Student: The binder covers a surface of β-strands and neighboring loops on a T9SS type A sorting domain-containing protein from Pinibacter.

The target is MKYLLTFIIAAFCAVNGYAQVEPLPVPPADSAITTNPELILSAPLLKDNNTVILQWQPQLNGKETSFYTIERSSNGLTFETVAIKKSVAKQDYYEFTDESPLTGSNYYRIKYVVADTARYSSIQSINVKGIFACKFYPNPVDNLLIVKSDKNIMLYITDMNSKIRITKSIAQGIQFVDVSNLEKGYYIITLIQKDDNKWITDKLIKN

The starting minibinder, 72 residues long, is SIYADVSNMTLDELREYLDKLFEEIKNLDGVTIYVIVSEKLYHAERFLEIIFEFAYKLAKYIEELIVRFVPQ

The predicted pose of the binder on its target:
């Protein structure tokens, strides 16, 4: 169904109108003047002070959509795509975990296409306080751990017998840590930012 | 989870890479794909179109599919 994918991209203005560039923000709640949203996005939940859980319930009444697009914004005006998730037949509850939310304000909406028309949930927001400038994901992890940091840091992964299994210097930006040689189980991950004398320790689950 | 580092690819290279990846993973029951991408490519208009074409094709085979973007 090429036209659906092309329509999603070419529907660049379906919620914001047409090809006209709109300088003003049009939050989905403002643009939903005619009907209640066909999709209910719940208030976001903060997990572990650094991840955001989104939950939604489509009420499409027999209409179909192929994908849900999770969009995020720092200001409620300009949104980026952070993930797409396939719809599943007869599934009426969906969840998505934003593993790397923005520090500060996070605005979320779910975009979906029904009958070649892009539609949006209401916007939901959550403030994520970040006093530590790095994140790691996924957790649980298969073979590769993504580490995103605003600063140079040191990473340690320690098993439950207090043995350091991985030591790695992580440059500012996004780096990858190969954890394929770790056995399935629980580990302690420690991230150290020497510049501002900050560190975190957290549980890491290896699949 | 599948990690697809496409940060140094052109759009043509991306299509070829995704065609190969599709054949490798289409038989999985479910998959989360982390697309690691340069900021420039992530904001290119055709980038999302190409990813959606790939995801749509893959969705015919895989029941639970998530594509996550990791812009660098």
């Amino acid at each position: 169904m090429k036209y659906l994918l092309t329509f999603i991209i070419a529907a660049f203005c379906a919620v914001n109108g047409y090809a006209q560039v709109e300088p003003l923000p049009v939050p989905p709640a403002d643009s939903a003047i005619t009907t209640n949203p066909e999709l209910i996005l719940s208030a976001p939940l903060l997990k572990d002070n650094n991840t955001v859980i989104l939950q939604w319930q489509p009420q499409l009444n027999g209409k179909e959509t192929s994908f849900y697009t999770i969009e995020r914004s720092s200001n409620g005006l300009t949104f980026e795509t952070v993930a797409i998730k396939k719809s599943v037949a007869k599934q009426d509850y969906y969840e998505f975990t934003d593993e790397s939310p923005l520090t500060g304000s996070n605005y979320y909406r779910i975009k979906y296409v029904v009958a070649d028309t892009a539609r949006y949930s209401s916007i939901q927001s959550i403030n994520v306080k970040g006093i530590f400038a790095c994140k790691f994901y996924p957790n649980p992890v298969d073979n590769l751990l993504i580490v995103k940091s605003d600063k140079n840091i040191m990473l340690y992964i320690t098993d439950m017998n207090s043995k350091i299994r991985i030591t790695k210097s992580i440059a500012q930006g996004i780096q990858f840590v190969d954890v394929s040689n770790l056995e399935k189980g629980y580990y302690i991950i420690t991230l150290i930012q020497k510049d501002d004398n900050k560190w975190i320790t957290d549980k890491l689950i290896k699949n | 989870s599948i990690y697809a580092d496409v940060s140094n690819m052109t759009l043509d290279e991306l299509r070829e890479y995704l065609d190969k990846l599709f054949e490798e993973i289409k038989n999985l029951d479910g998959v989360t794909i982390y697309v690691i991408v340069s900021e420039k490519l992530y904001h290119a208009e055709r980038f999302l179109e190409i990813i959606f074409e790939f995801a749509y094709k893959l969705a015919k085979y895989i029941e639970e599919l998530i594509v996550r973007f990791v812009p660098q």

How do they meet?

Tutor: The binder's third strand pairs with the target's backbone at Val82, Ile84 and Lys86, while its third helix lies over target Phe67. None of these binders has been made or assayed, so every structure and binding effect is a prediction. Each step substitutes binder residues in the reference, the best design so far, beginning with the starting sequence.

Student: What does P71Y do?

Tutor: It is predicted to bind far more weakly. Pro71, in the third strand, only grazes target Ile174, and the tyrosine variant has no reliable pose. So faint a contact doesn't explain the loss.

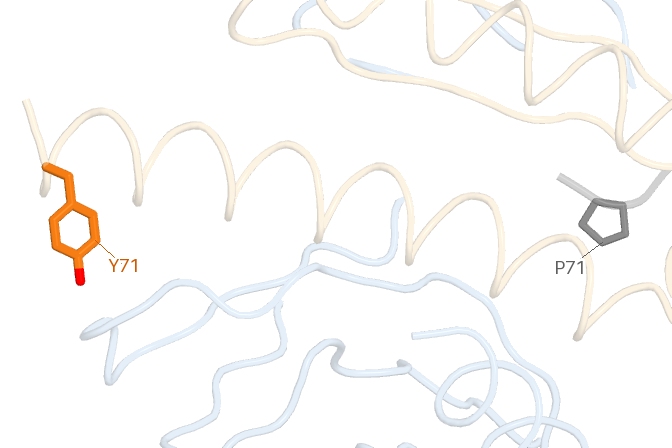
P71Y overlaid on the reference pose, with the old side chain gray and the new orange; target residues, blue in these close-ups, are too distant to appear. Only one of the repeated predictions is pictured each time, with dashes for its possible hydrogen bonds; the description keeps to bonds found in a majority of the models.

Student: And next door, V70E?

Tutor: It underperforms badly in silico. Val70 rests against target Ile146 and Ile174, whereas glutamate leaves the placement uncertain. A charge probably sits poorly among those hydrocarbon side chains.

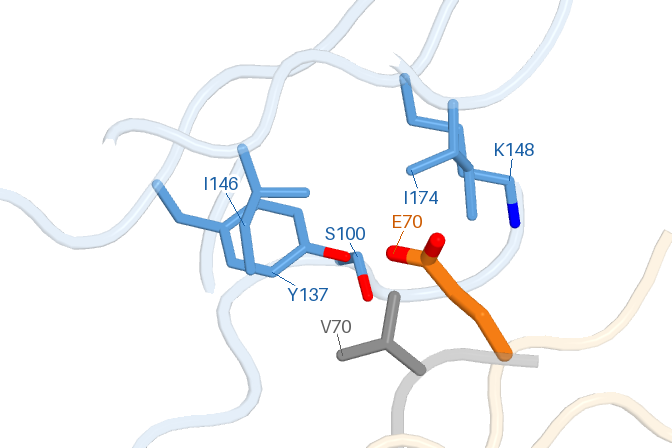
V70E on the reference pose, near target Tyr137, Ile146 and Ile174.

Student: How about Y34A, A55L and Y56R together?

Tutor: Predicted binding is much weaker, with no dependable pose. Tyr34, in the second strand, hydrogen-bonds to target Glu99 and touches Tyr137, Pro138 and Ile146, using a ring and hydroxyl that alanine lacks. In the third helix, Ala55 and Tyr56 both meet target Phe67. Any of these substitutions could contribute.

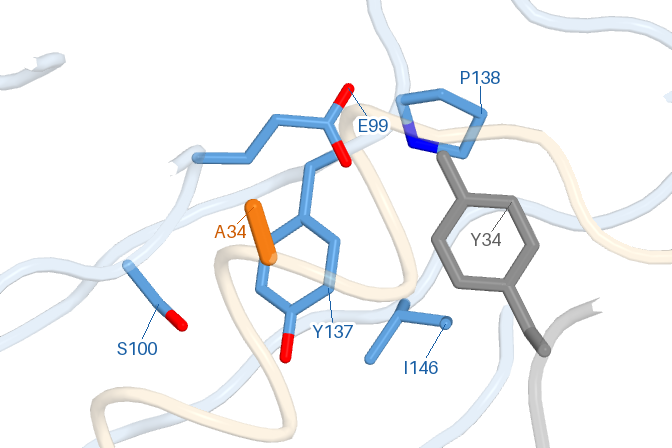
Y34A on the reference pose, near target Glu99, Tyr137 and Pro138.

Student: What about E45L, F52Y and E53S?

Tutor: This variant falls far behind in silico and cannot be placed with confidence. Glu45, in a loop, has no lasting target contact. On the third helix, Phe52 leans on target Ile8 and Ile84, and Glu53 on target Leu5. Tyrosine's hydroxyl might be awkward in those greasy surroundings, but its effect isn't isolated.

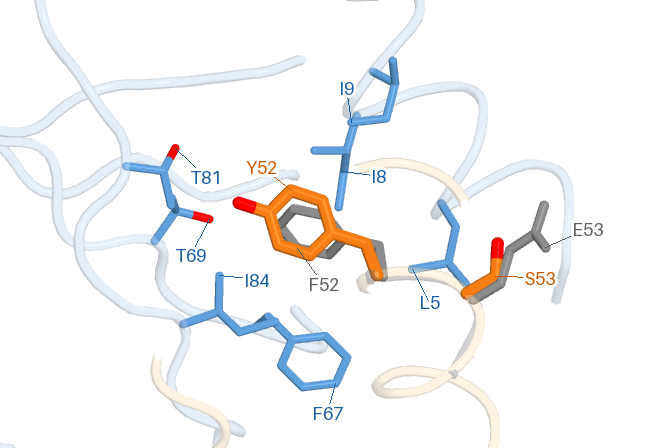
F52Y and E53S on the reference pose, near target Leu5, Ile8 and Ile84.

Student: Suppose the substitution is V67I.

Tutor: It is predicted to bind more tightly, and becomes the reference. This third-strand residue keeps its backbone hydrogen bond to target Ile84, though its packing there drops away, and binder Phe52 gains contact with target Phe67. Isoleucine is β-branched like valine, which suits a strand, and its extra carbon may help seat the helix.

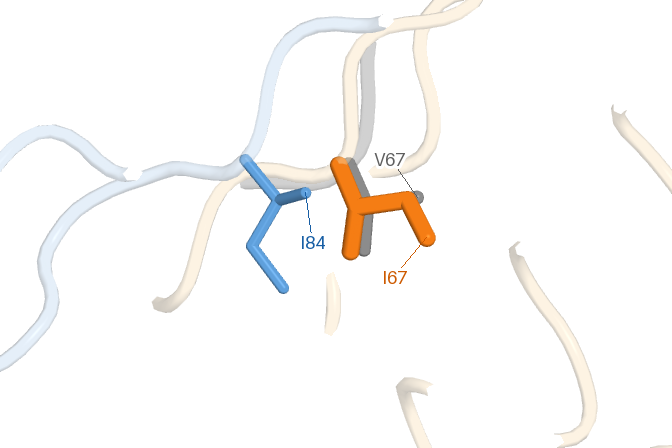
V67I beside target Ile84.

Student: What follows from L48M, F52W and Y56R?

Tutor: The design underperforms by a wide margin in silico. It adopts a different pose, although all three helix positions still touch the target. Met48 meets target Thr81 as leucine does, Arg56 keeps target Phe67 but loses Ser66, and Trp52 trades target Ile84 for Lys111 and Val113. The larger ring may displace the helix, but it doesn't act alone here.

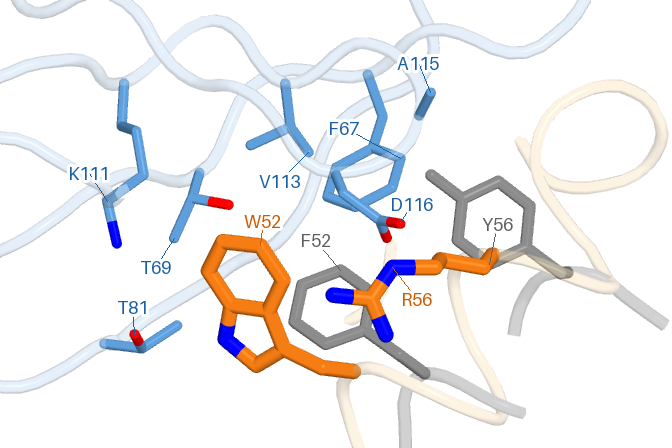
F52W and Y56R with target Phe67, Lys111 and Val113.

Student: And A55V by itself?

Tutor: It is expected to bind much more weakly. Ala55 presents just a methyl group to target Phe67, and valine yields no trustworthy pose. Space may be tight there, and β-branched residues also suit helices less well.

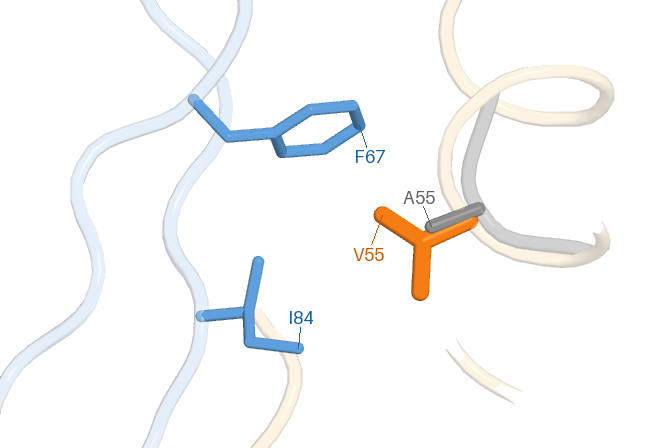
A55V on the reference pose, near target Phe67 and Ile84.

Student: How does F69L fare?

Tutor: It underperforms heavily in silico. Phe69, in the third strand, spreads over target Thr81 through Ile84 and shares a backbone hydrogen bond with Val82. With leucine, no convincing pose emerges, suggesting that this stretch needs the broad, flat ring as well as hydrophobicity.

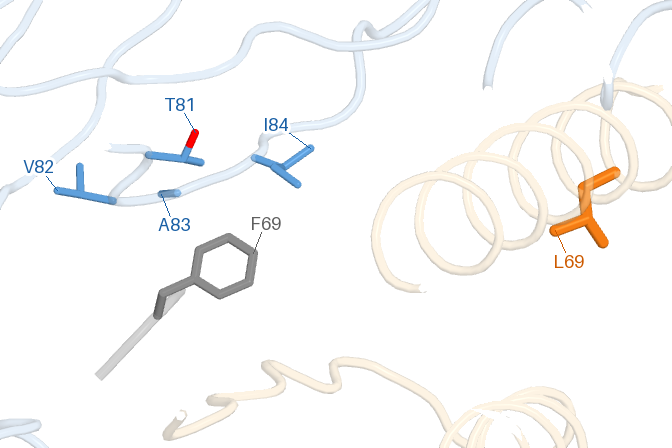
F69L on the reference pose, along target Thr81 through Ile84.

Student: What happens with V70R?

Tutor: Predicted binding is again far weaker. Val70 now lies against target Ile146, and arginine leaves the complex unsettled. Since both charges fare badly, this position seems to prefer a compact nonpolar residue.

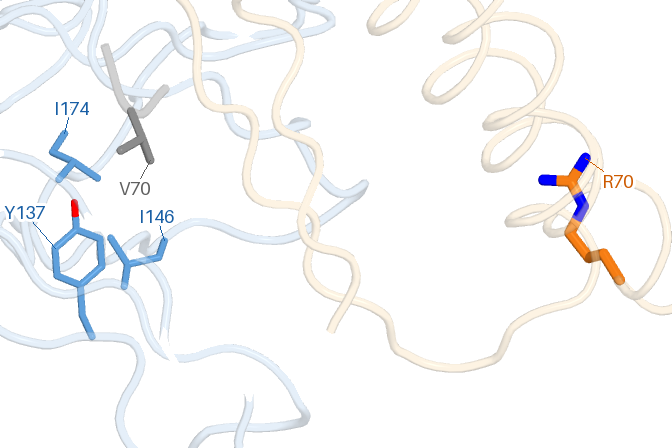
V70R on the reference pose, near target Tyr137, Ile146 and Ile174.

Student: And I67N?

Tutor: That variant is predicted to bind a great deal more weakly, without a credible pose. Asparagine could in principle make Ile67's backbone bond to target Ile84, but it is polar and less inclined to form strands, so it may undermine the pairing.

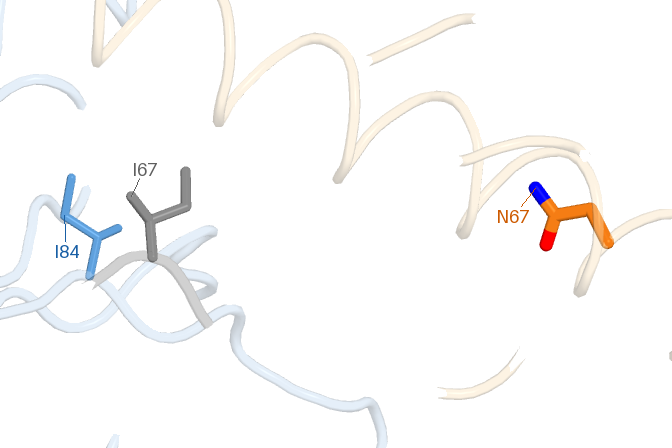
I67N on the reference pose, beside target Ile84.

Student: What does Y56R do alone?

Tutor: It performs about equally in silico, so the reference stays. Arginine gives up target Ser66 but still reaches Phe67, plausibly with its long aliphatic stem. Binder Phe52 picks up target Val113, while binder Leu65 loses target Phe67. The earlier losses involving Y56R therefore probably owe more to the accompanying substitutions.

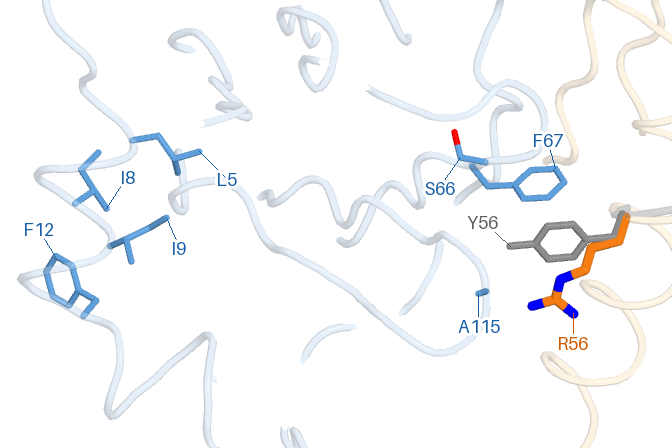
Y56R with target Ser66 and Phe67.

Student: How about Y3F, E53L and Y56V?

Tutor: Together they greatly underperform in silico, leaving the pose in doubt. Tyr3, in the first strand, touches target Pro138, Leu144 and Ile146 and hydrogen-bonds to the Leu144 backbone, presumably through the hydroxyl that phenylalanine lacks. Glu53 has no persistent contact in this reference, and valine may be too short to replace Tyr56 against target Phe67. Their effects can't be separated.

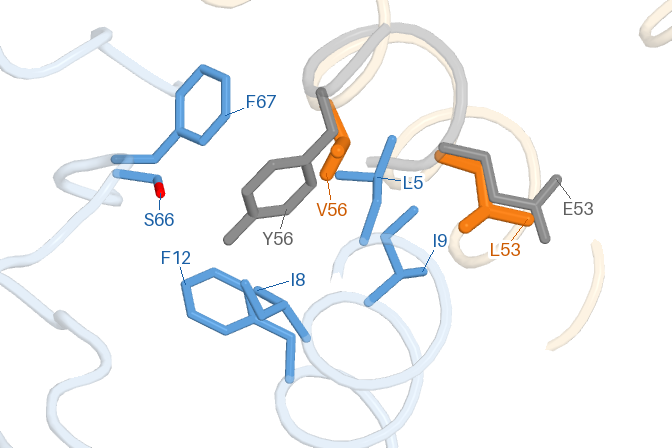
Y56V and E53L on the reference pose, near target Leu5, Ser66 and Phe67.

Student: What about A55K?

Tutor: Its modelled binding is far weaker, and no firm pose is found. Lysine favors helices, unlike valine, yet both do poorly in place of alanine. Crowding against target Phe67 is the likely common cause.

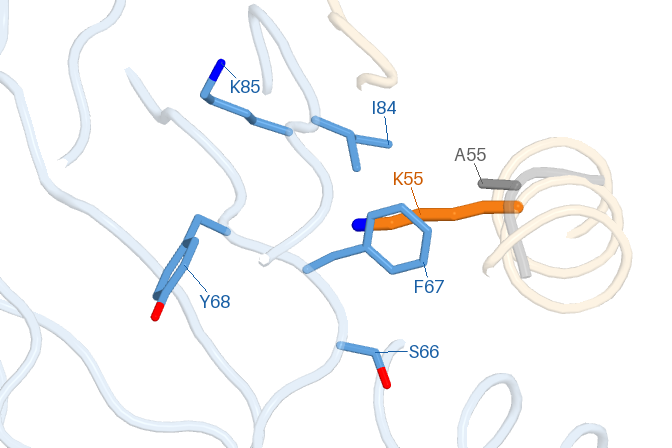
A55K on the reference pose, near target Phe67, Ile84 and Lys85.

Student: And I67W?

Tutor: It underperforms sharply in silico. The pose, including the backbone bond to target Ile84, is no longer reliable. Tryptophan is hydrophobic but probably too bulky; the results at this position point to a medium, branched, nonpolar side chain.

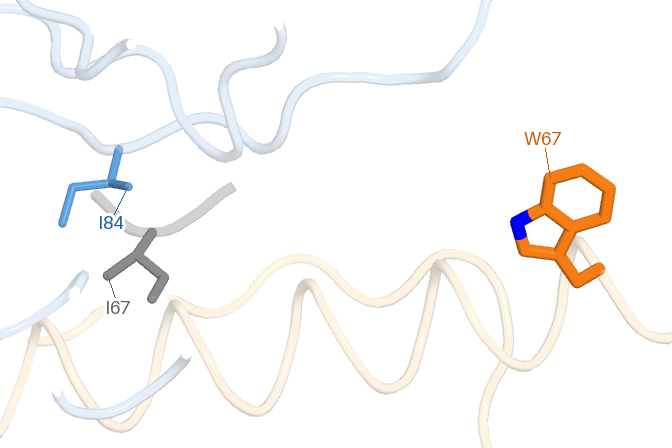
I67W on the reference pose, beside target Ile84.

Student: What comes of S1R, I66E and R68K?

Tutor: This combination outperforms the reference in silico and replaces it. In the third strand, Ile66 only brushes target Ile84 and Lys85, whereas Glu66 forms a salt bridge with Lys85 and lies against Phe96. Lys68 preserves arginine's contacts with target Phe96, the Thr97 backbone and Glu99. At the N-terminus, Arg1 loses serine's backbone bond to target Asp142.

The pose shifts too: binder Tyr56 moves from target Ser66 to Thr65, and binder Ala59 and Leu65 leave target Phe67. The new charge pair is a plausible source of the gain, though no variant isolates it.

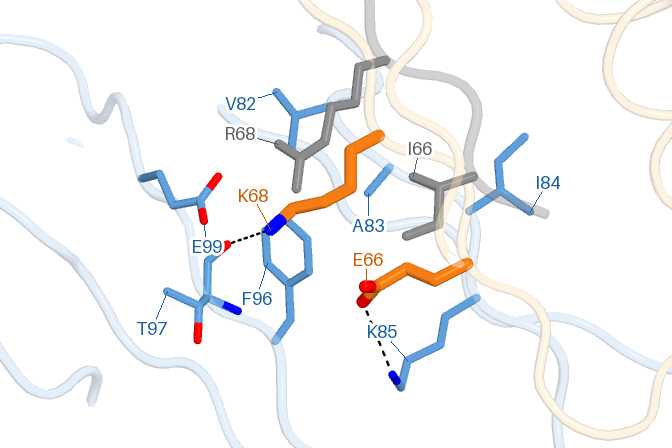
R68K and I66E with target Lys85, Phe96, Thr97 and Glu99.

Student: How do Y34V, E63Q and E64R fare?

Tutor: They are predicted to make binding much weaker. Val34 loses tyrosine's hydrogen bond and packing with target Glu99. Gln63, in the loop before the third strand, still touches target Val88 but loses the backbone bond to Lys86, and Arg64 gives up a faint Val88 contact. In the shifted pose, binder Tyr42 leaves target Glu80 and binder Tyr56 leaves target Thr65. A new salt bridge from binder Arg1 to target Glu99 apparently cannot compensate.

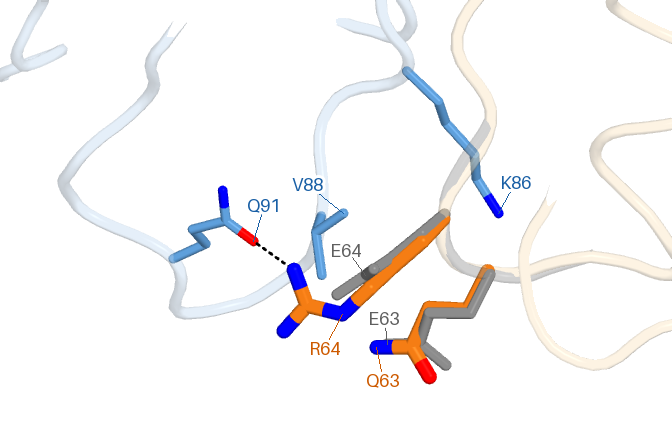
E63Q and E64R near target Lys86 and Val88, with the old binder laid onto the new pose.

Student: And H43R, L65I and K68R?

Tutor: Predicted binding is essentially unchanged, so these aren't carried forward. In the second helix, Arg43 turns histidine's glancing contact with target Glu80 into a salt bridge. Ile65 retains leucine's backbone bond and packing with target Lys86, and Arg68 matches lysine's contacts. The pose shifts, and the added charge pair brings no evident net gain in this combination.

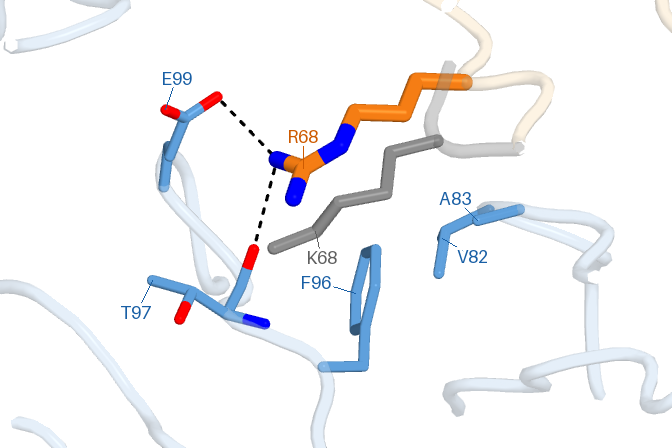
K68R with target Phe96, Thr97 and Glu99.

Student: Which design comes out best overall?

Tutor: The one carrying V67I, S1R, I66E and R68K. It far outperforms the start in silico, with a confidently predicted interface.

Its sequence is RIYADVSNMTLDELREYLDKLFEEIKNLDGVTIYVIVSEKLYHAERFLEIIFEFAYKLAKYIEELEIKFVPQ

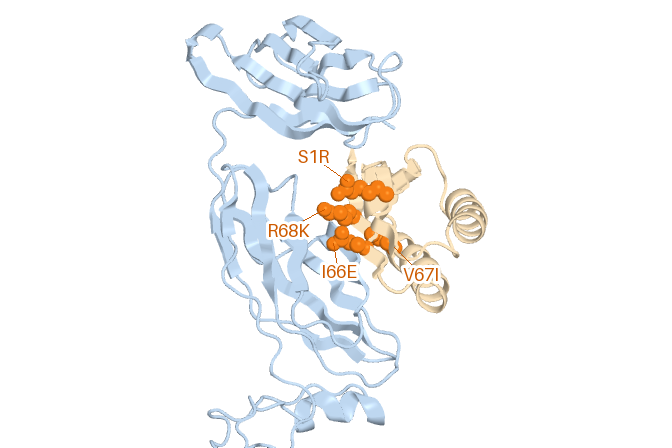
The final complex, with the target pale blue, the binder pale orange and side chains that differ from the start as orange spheres.

Student: So what does this target want from a binder?

Tutor: The predictions favor a strand whose positions 65, 67 and 69 pair with target Lys86, Ile84 and Val82, with isoleucine at 67 and phenylalanine at 69. Between them, the best design sets glutamate at 66 against target Lys85 and a positive residue at 68 against target Glu99, which binder Tyr34 also hydrogen-bonds.

Over target Phe67, they favor a helix with a small alanine at 55 and tyrosine or arginine at 56. Binder Phe52 there, along with Leu48 and Tyr42 at target Thr81, looks worth keeping, though none is varied alone. The substitutions they disfavor are larger residues at 55, asparagine or tryptophan at 67, leucine at 69, either charge at 70 and tyrosine at 71.